The binder covered a mostly helical surface of a PIN domain-containing protein. Aromatic and aliphatic side chains lay there among acidic and basic ones, and a few loop residues completed the site.

Target sequence: MAGRAEAVIDASVVVKWFSEEEGTQSALKLRGEHIDGVMTLMAPDLLLYEVANALRYKPGFNEEKVGMAIGDLMDIQIDLIVPSRELVERSTALAYEYDITVYDSCYLALSEAMGVSLQTSDKRFYDNAKASGRLEHI

The starting binder was a 113-residue nanobody (VHH): QVQLQESGGGLVQPGGSLRLSCAASGTIRPFNTIGWYRQAPGKERELVASILFRRVTIYAESVEGRFTISRDNVKNTLYLQMNSLKPEDTAMYYCRDINSDSWGQGTQVTVSS

The two are predicted to dock like this:
């Protein structure tokens, strides 16, 4: 009766699934583990909008390609969590504690609520919130 | 481990067409990010086209509209259809599986009159 590993990911990780940059191979490994059922990946539902916005500015992307990318992302069924009052209140507290945006802290709040690590490729987010002990920089 | 072998290069006149193939031995999953790169003499290797995730295709600006990348998952083969070739397309062309950081040996494309 083996448990499946779990992690929260943010948009910085998912964007690397669609671009070749430093950290792409580590990000692709997490995607592969999720598809293989070895890892369960989770995120706030904000993830979809953040990824779409980031891809909009990537070279070679246009409206159609961003739409296809979001469709591909949704097809692998990452657990997308809708906000609750409690989650938003905690996200707000964490934003003040670590001096980060609520858009970043909602990922941290989710990782706290689920008792799992938050995987990020955002160095600034990592540096600002690493004292929480929940972030892994990839 | 993935082993990649390119083919289909050659000498072609400007305006001509070539189709490059990249045969993979070993397992390339339908979701692997794979692509074509090229390197002209004295220049750095550059991305030409890639298939990101399942179906999103990305092209270098210099080849957009002229080149088409595709993948046949049954044959485990990646293709690059190259139309309206120009002398500046002359290069060694490589395929790469980004997931495993595996490269083929390359196939030469030469465009000259």
């Amino acid at each position: 009766m083996a448990g499946r590993a779990e992690a929260v990911i943010d948009a910085s990780v998912v964007v690397k699934w669609f671009s070749e940059e430093e950290g792409t191979q580590s990000a692709l490994k997490l995607r592969g583990e999720h598809i293989d059922g070895v890892m369960t990946l989770m995120a706030p539902d904000l993830l979809l909008y953040e990824v779409a916005n980031a891809l909009r500015y990537k070279p070679g992307f246009n409206e159609e390609k961003v739409g296809m990318a979001i469709g591909d992302l949704m097809d692998i069924q990452i657990d997308l969590i809708v906000p609750s009052r409690e989650l938003v209140e905690r996200s707000t507290a964490l934003a003040y504690e670590y001096d980060i945006t609520v858009y970043d802290s909602c990922y941290l709040a989710l990782s706290e609520a689920m008792g799992v690590s938050l995987q990020t490729s955002d160095k600034r987010f990592y540096d600002n919130a690493k004292a929480s002990g929940r972030l892994e920089h990839i | 481990q993935v082993q990649l072998q390119e083919s289909g290069g050659g000498l072609v006149q400007p305006g001509g067409s070539l189709r490059l193939s990249c045969a993979a031995s070993g397992t390339i999953r339908p979701f692997n990010t794979i692509g074509w790169y090229r390197q002209a003499p004295g220049k750095e290797r550059e991305l030409v086209a890639s298939i990101l995730f399942r179906r999103v295709t990305i092209y270098a600006e210099s080849v957009e509209g002229r080149f088409t990348i595709s993948r046949d998952n049954v044959k485990n083969t990646l293709y690059l259809q190259m139309n309206s070739l120009k002398p500046e397309d002359t290069a060694m062309y490589y395929c790469r599986d980004i997931n495993s950081d595996s490269w083929g040996q390359g196939t030469q494309v030469t465009v000259s009159s």

Residues were numbered sequentially along each chain, not by an antibody scheme. All structures and effects on binding were computed, not measured.

The first candidate carried R55P in CDR2. With this substitution, predicted affinity fell sharply, and the starting design remained the running best. The binder's Arg55 had rested against the target's Met68 and Asp72, forming a salt bridge with the latter. The proline variant could not be placed reliably. Proline removes the charge and the backbone NH and restricts the loop, and any of these could have mattered.

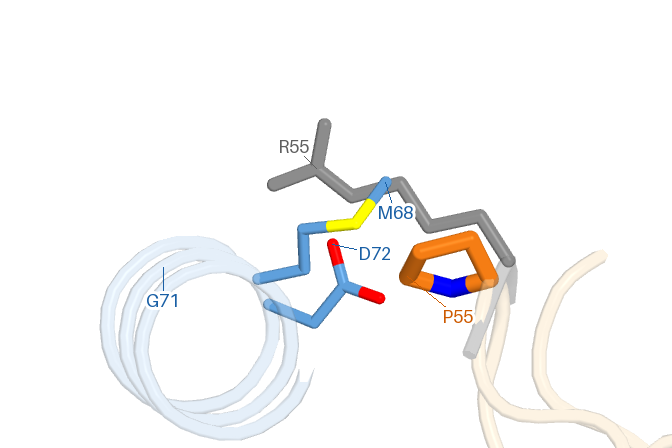
R55P beside target Met68, Gly71 and Asp72, with the old side chain gray, the new one orange and target residues blue. The close-ups each come from a single predicted structure, whose polar contacts are dashed; a bond that most other predictions lack is treated as absent in the text.

After R96T in CDR3, the binder showed a loss in predicted affinity, and the candidate was dropped. Arg96 had formed a salt bridge with the target's Glu20, whereas the short, neutral threonine made no lasting contact. The backbone hydrogen bond from binder Ile98 to target Gln25 also disappeared, as did the packing of binder Arg55 against target Asp72. Pairing with Glu20 probably required a long, positive side chain.

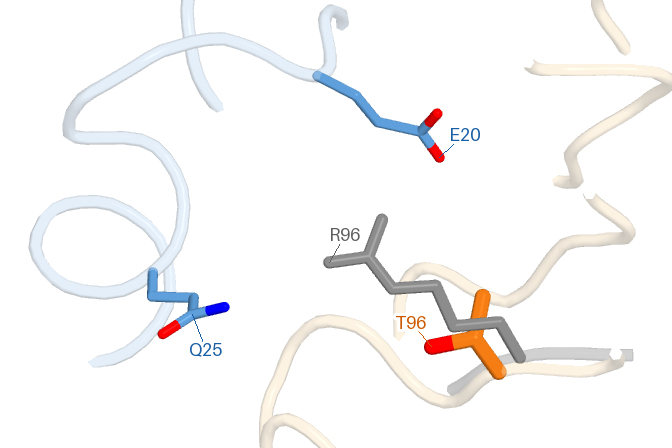
R96T with target Glu20 and Gln25.

The L52V and F53L variant, modelled with the target, seemed a much weaker binder and was set aside. In CDR2, Leu52 had lain against the target's Phe18 and Phe61, and Phe53 against its Trp17, Phe18, Arg31, Asp72 and Ile76. With both side chains made smaller, no dependable binding arrangement emerged. This candidate could not separate their effects.

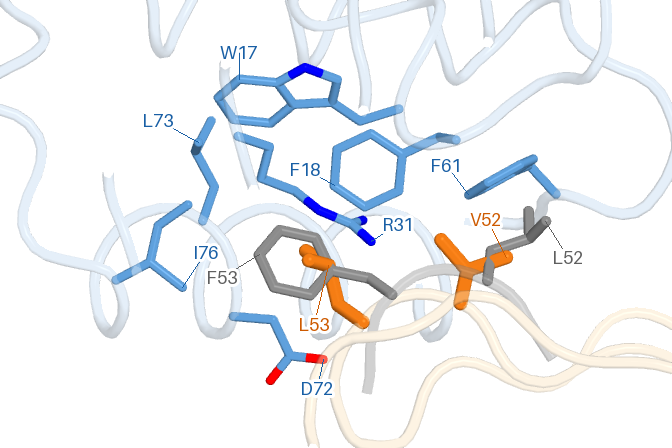
L52V and F53L among target Trp17, Phe18, Arg31, Phe61, Asp72 and Ile76.

With N99G in CDR3, predicted affinity stayed about where it was, so Asn99 was retained. The asparagine had leaned on the target's Leu28, while glycine only grazed that residue and target Gln25. The asparagine's packing apparently contributed little.

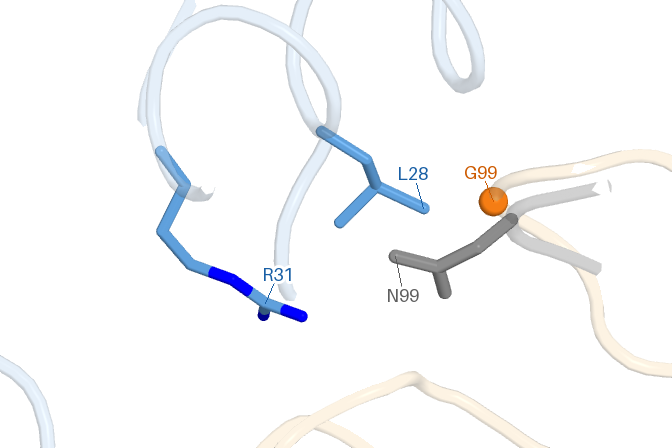
N99G near target Leu28 and Arg31.

After R29Y in CDR1, computed affinity was lower than for the running best, which stayed in place. Arg29 had made a salt bridge with the target's Asp36, and tyrosine found no stable partner. Binder Phe53 gained contact with target Leu73, but the exchange was evidently unfavorable overall.

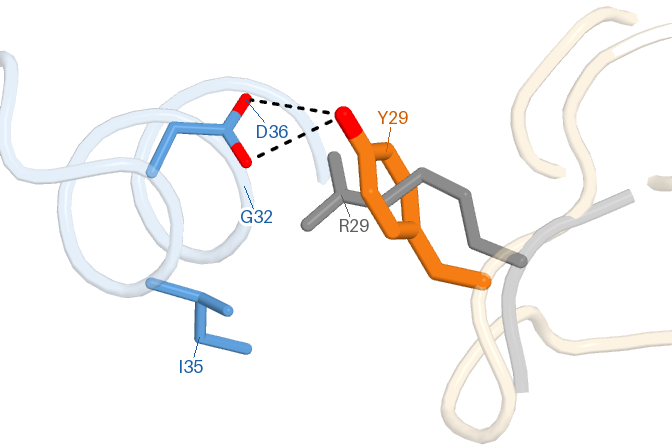
R29Y beside target Gly32, Ile35 and Asp36.

The variant combining F53L, R55P and Y59F in CDR2 with D101E in CDR3 was modelled as a far weaker binder and was discarded. Its position on the target was uncertain. Binder Tyr59 and Asp101 had only brushed target Lys65 and Gln25, respectively, whereas binder Phe53 and Arg55 had been closely engaged. R55P had been very damaging alone and may have been enough to explain this result.

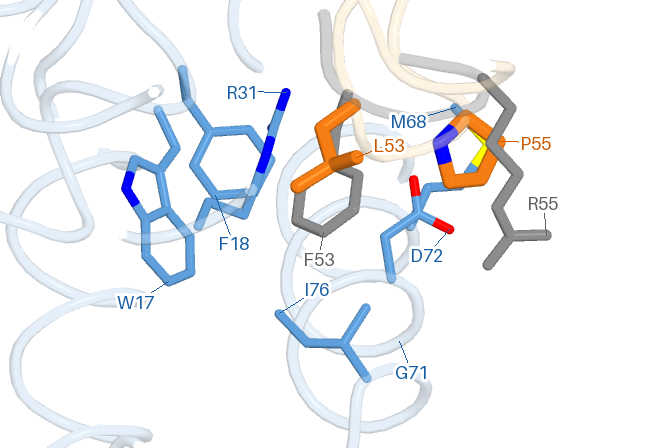
F53L and R55P laid onto the earlier design's pose, with target Phe18, Arg31, Met68 and Asp72.

With T33V in CDR1, predicted affinity fell, and threonine stayed. Thr33 had lightly touched the target's Trp17, Leu28 and Arg31. Valine settled against Leu28, but binder Asn99 lost its own contact there. Replacing a hydroxyl with a methyl may have merely traded one contact for another while removing a polar group near the target's arginine.

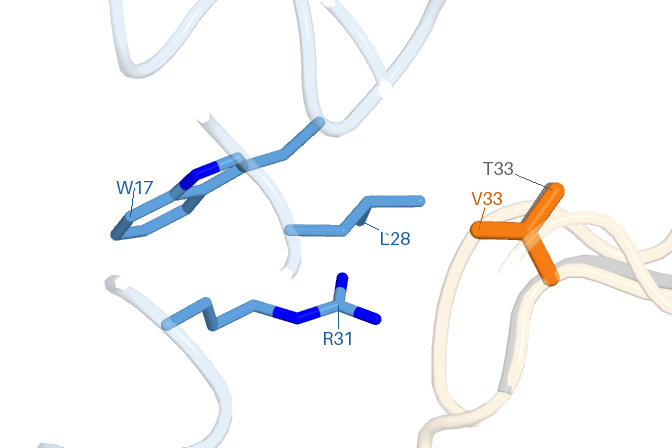
T33V with target Trp17, Leu28 and Arg31.

After N32V, L52T, I58T and R96M, spread over all three CDRs, the binder showed a large loss in predicted affinity and was not kept. No convincing complex was found. Asn32 had scarcely met the target, but Leu52 had contacted target Phe18 and Phe61, Ile58 target Gly60 and Phe61, and Arg96 target Glu20. Smaller, more polar residues at the hydrophobic contacts and the loss of a charge pair were all plausible causes.

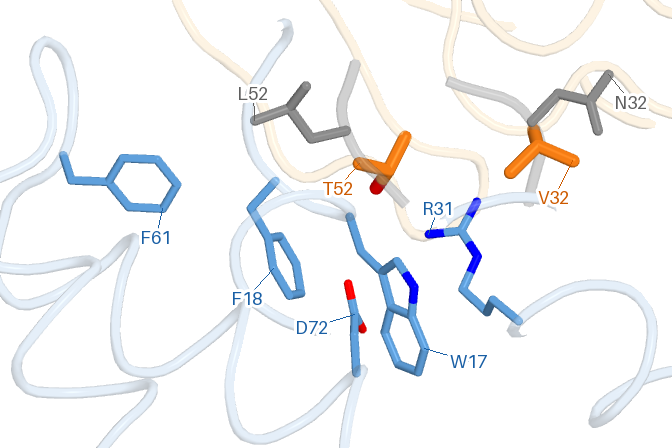
L52T and N32V laid onto the earlier design's pose, with target Phe18, Arg31 and Phe61.

The variant with P30S, F31T and I34V in CDR1 and R54L in CDR2 seemed a stronger binder in the modelled complex and became the running best. Binder positions 30 and 34 made no persistent contact before or after. Thr31 kept the phenylalanine's backbone hydrogen bond to target Arg31 and its packing against target Ile35. Leu54 gave up a salt bridge with target Asp75, instead lying against target Asp72 and making a backbone hydrogen bond to it.

Elsewhere, binder Thr33 gained a hydrogen bond and Leu52 a backbone hydrogen bond to target Arg31, while binder Arg55 and Ile58 lost contact with target Met68 and Gly60, respectively. The loops may have settled into better hydrogen bonding, although no single substitution could be credited here.

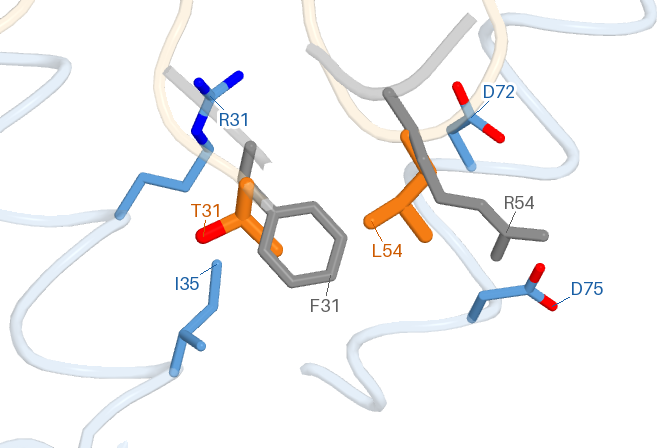
F31T and R54L with target Arg31, Ile35, Asp72 and Asp75.

With R29P and N99T, predicted affinity dropped steeply, and neither was carried forward. Pro29 lost the arginine's packing against target Gly32 and Asp36 and its salt bridge to the latter. Thr99 exchanged contact with target Leu28 for a hydrogen bond to target Arg31. Added packing by binder Tyr37, Arg55 and Ile58 did not compensate. Proline may have strained CDR1, but its effect was not isolated.

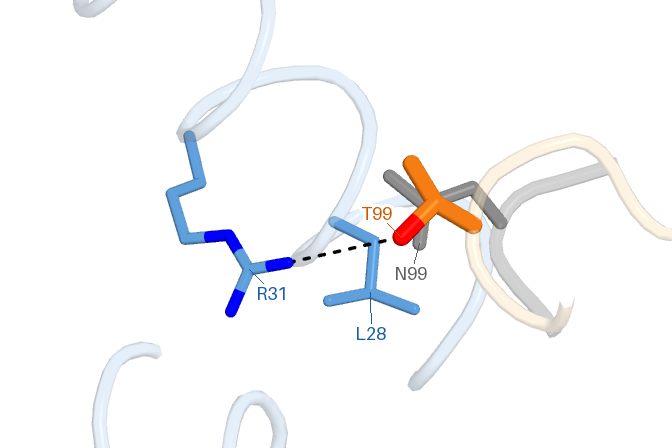
N99T beside target Leu28 and Arg31.

After R29T and I98V, the binder gained predicted affinity and became the running best. Val98 in CDR3 kept the backbone hydrogen bond to target Gln25 and added packing against target Glu20 and Leu28, so the smaller side chain may have fitted better. Thr29 had no sustained contact. The two effects were not separated, but the bridge to target Asp36 was dispensable here, and its loss alone seemed insufficient to explain the earlier tyrosine and proline results.

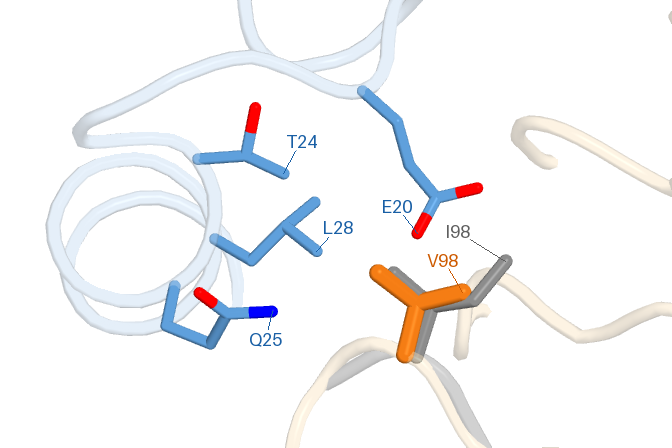
I98V among target Glu20, Thr24, Gln25 and Leu28.

The F53L variant, modelled in complex, appeared to bind more strongly and took over as the running best. Leucine kept the contacts with target Phe18, Arg31, Asp72 and Ile76 and lost the one with Trp17. The contacts did not explain the gain, though less bulk may have eased crowding. F53L had featured in two poor candidates, where the accompanying substitutions or the different background presumably determined the outcome.

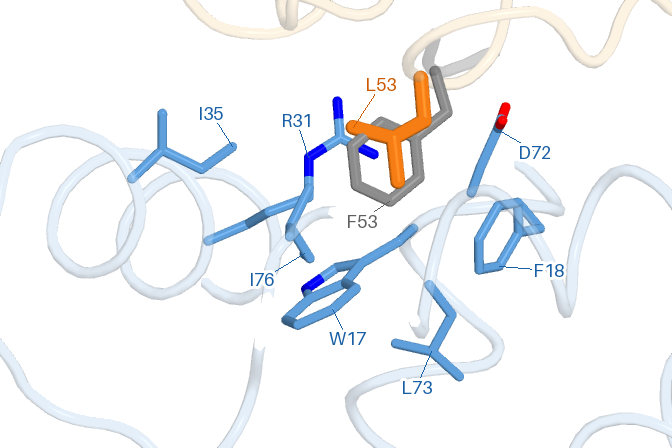
F53L with target Trp17, Phe18, Arg31, Asp72 and Ile76.

With T31D in CDR1 and V56W in CDR2, computed affinity fell greatly, and the pair was rejected. Thr31 had engaged target Arg31 and Ile35. Val56 had nestled among target Phe18, Lys65, Met68 and Ala69, with a backbone hydrogen bond to Asp72. The variant had no trustworthy placement. Tryptophan may have been too large for that space, or aspartate ill suited to the nonpolar Ile35.

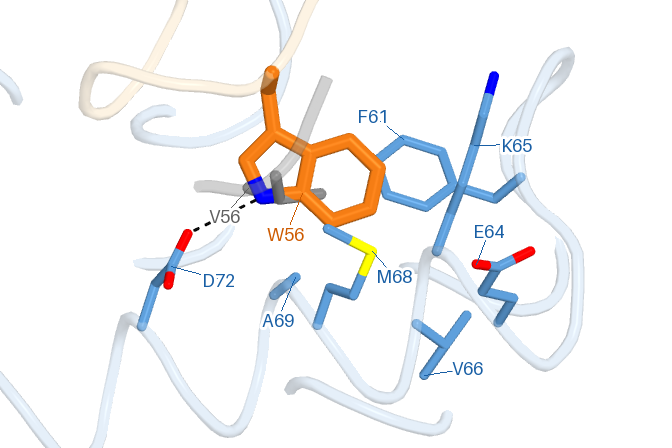
V56W among target Phe61, Lys65, Met68, Ala69 and Asp72.

After L54Y, predicted affinity was roughly level with the running best, and leucine was kept. Tyrosine preserved the backbone hydrogen bond and packing with target Asp72 and also reached target Asp75 and Ile76. Binder Leu53, however, lost contact with target Phe18, which may have offset the additions.

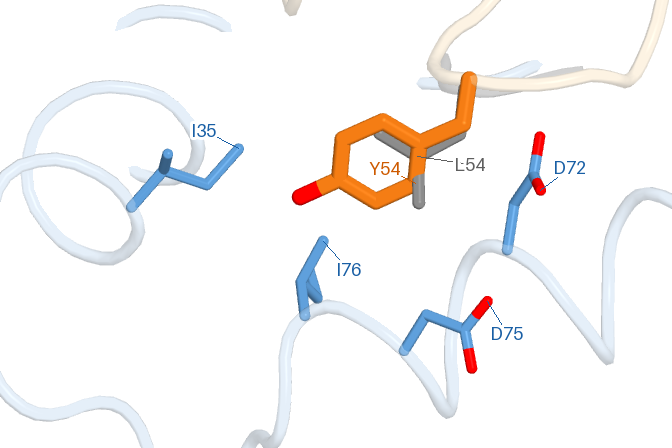
L54Y beside target Ile35, Asp72, Asp75 and Ile76.

The L54R variant, which restored the starting residue, was modelled as a much weaker binder and was dropped. Arginine only skimmed target Asp72 and Ile76, losing the backbone hydrogen bond without recovering its original salt bridge. Binder Leu53 parted from target Ile76 and binder Val56 from target Phe18, while binder Arg55 regained target Met68 but lost its bridge to target Asp75. Since leucine and tyrosine both served, an uncharged residue able to pack here probably helped to seat the whole loop.

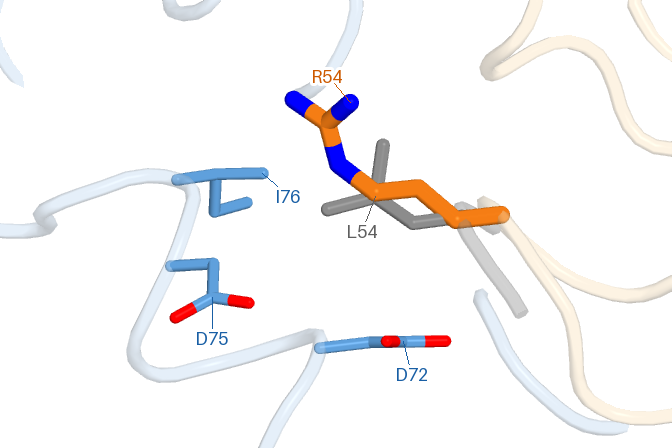
L54R with target Asp72, Asp75 and Ile76.

With L53F, L54R, V98I and N99T, predicted affinity fell far below that of the running best, which was unchanged. Binder Phe53 and Thr99 kept their predecessors' contacts, while Ile98 lost target Leu28. Arg54 did bridge to target Asp75 this time, but binder Arg55 lost that bridge. Backbone hydrogen bonds from binder positions 54 and 55 to target Asp72, and from 52 to target Arg31, also vanished. These losses may have outweighed new packing against target Met68 and Phe61.

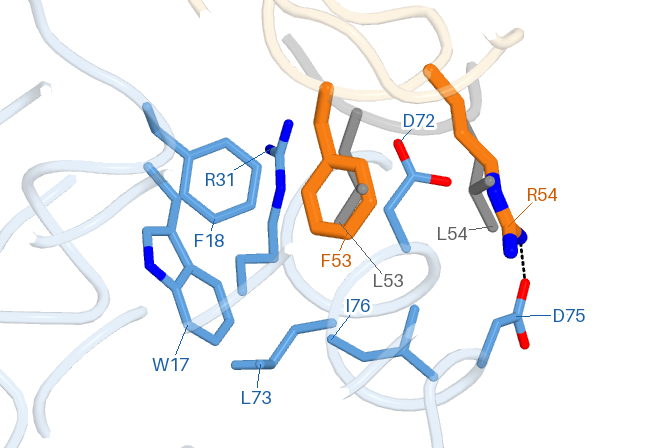
L53F and L54R among target Phe18, Arg31, Asp72, Asp75 and Ile76.

After L52D, L53Y, L54I and R55G, the binder showed a severe loss in computed affinity and was set aside. This stretch of CDR2 had covered target Phe18, Phe61 and Ile76 and formed salt bridges with target Asp72 and Asp75. No reliable orientation was found for the variant. Placing a carboxylate against aromatic rings and removing the arginine were both likely costs.

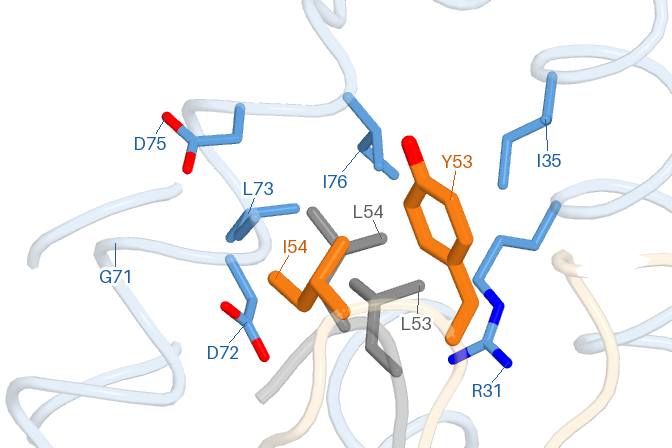
L53Y and L54I laid onto the earlier design's pose, with target Arg31, Asp72, Asp75 and Ile76.

The L52D, T57S, I58D and N99S variant seemed a far weaker binder when modelled and was not adopted. Its binding geometry was unresolved. Binder Thr57 had hydrogen-bonded to target Lys65, and binder Asn99 had touched target Leu28. Binder Leu52 and Ile58 had both rested on target Phe61, so burying aspartates there was a plausible penalty, though neither was tested alone.

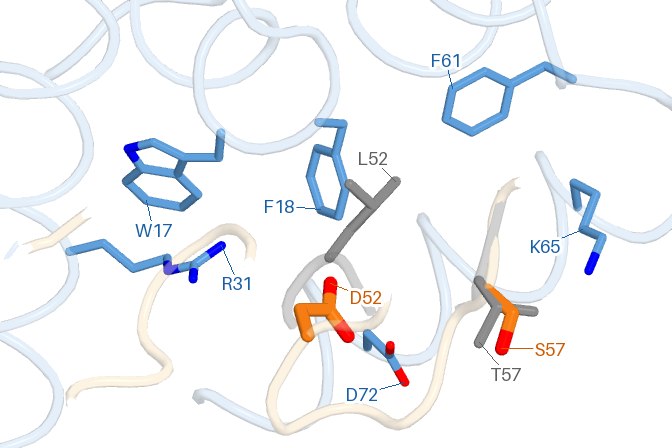
L52D and T57S laid onto the earlier design's pose, with target Phe18, Arg31, Phe61 and Lys65.

The best design overall carried R29T, P30S, F31T, I34V, F53L, R54L and I98V. It was predicted to bind far better than the starting nanobody, and its interface was modelled with confidence.

Final sequence: QVQLQESGGGLVQPGGSLRLSCAASGTITSTNTVGWYRQAPGKERELVASILLLRVTIYAESVEGRFTISRDNVKNTLYLQMNSLKPEDTAMYYCRDVNSDSWGQGTQVTVSS

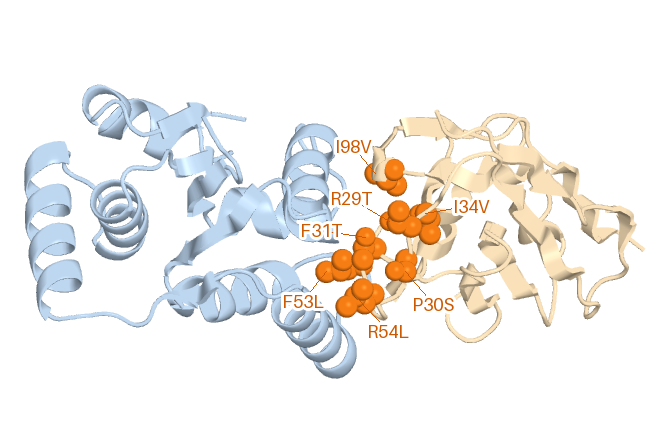
The whole final complex, with the target pale blue, the binder pale orange and side chains that differ from the start as orange spheres.

Taken together, the predictions favored a binder anchored by CDR2. Its medium and small aliphatic side chains, Leu52, Leu53, Val56 and Ile58, covered the target's Phe18, Phe61, Met68, Ala69 and Ile76. Leucine or tyrosine suited binder position 54, within a run of backbone hydrogen bonds to target Asp72. Binder Arg55 paired with target Asp72 and Asp75, and binder Thr57 hydrogen-bonded to target Lys65. Outside CDR2, the favored design placed threonines at 31 and 33 against target Arg31, Arg96 and framework Tyr37 against target Glu20, and a compact Val98 beside target Gln25 and Leu28. The binder did not need a salt bridge at 29, and it tolerated glycine at 99.

The predictions argued against proline at binder position 55, threonine at 96, valine at 33, tyrosine at 29 and a return to arginine at 54. On the weaker evidence of combined substitutions, they also disfavored polar or acidic residues at 52 and 58, tryptophan at 56, aspartate at 31 and proline at 29.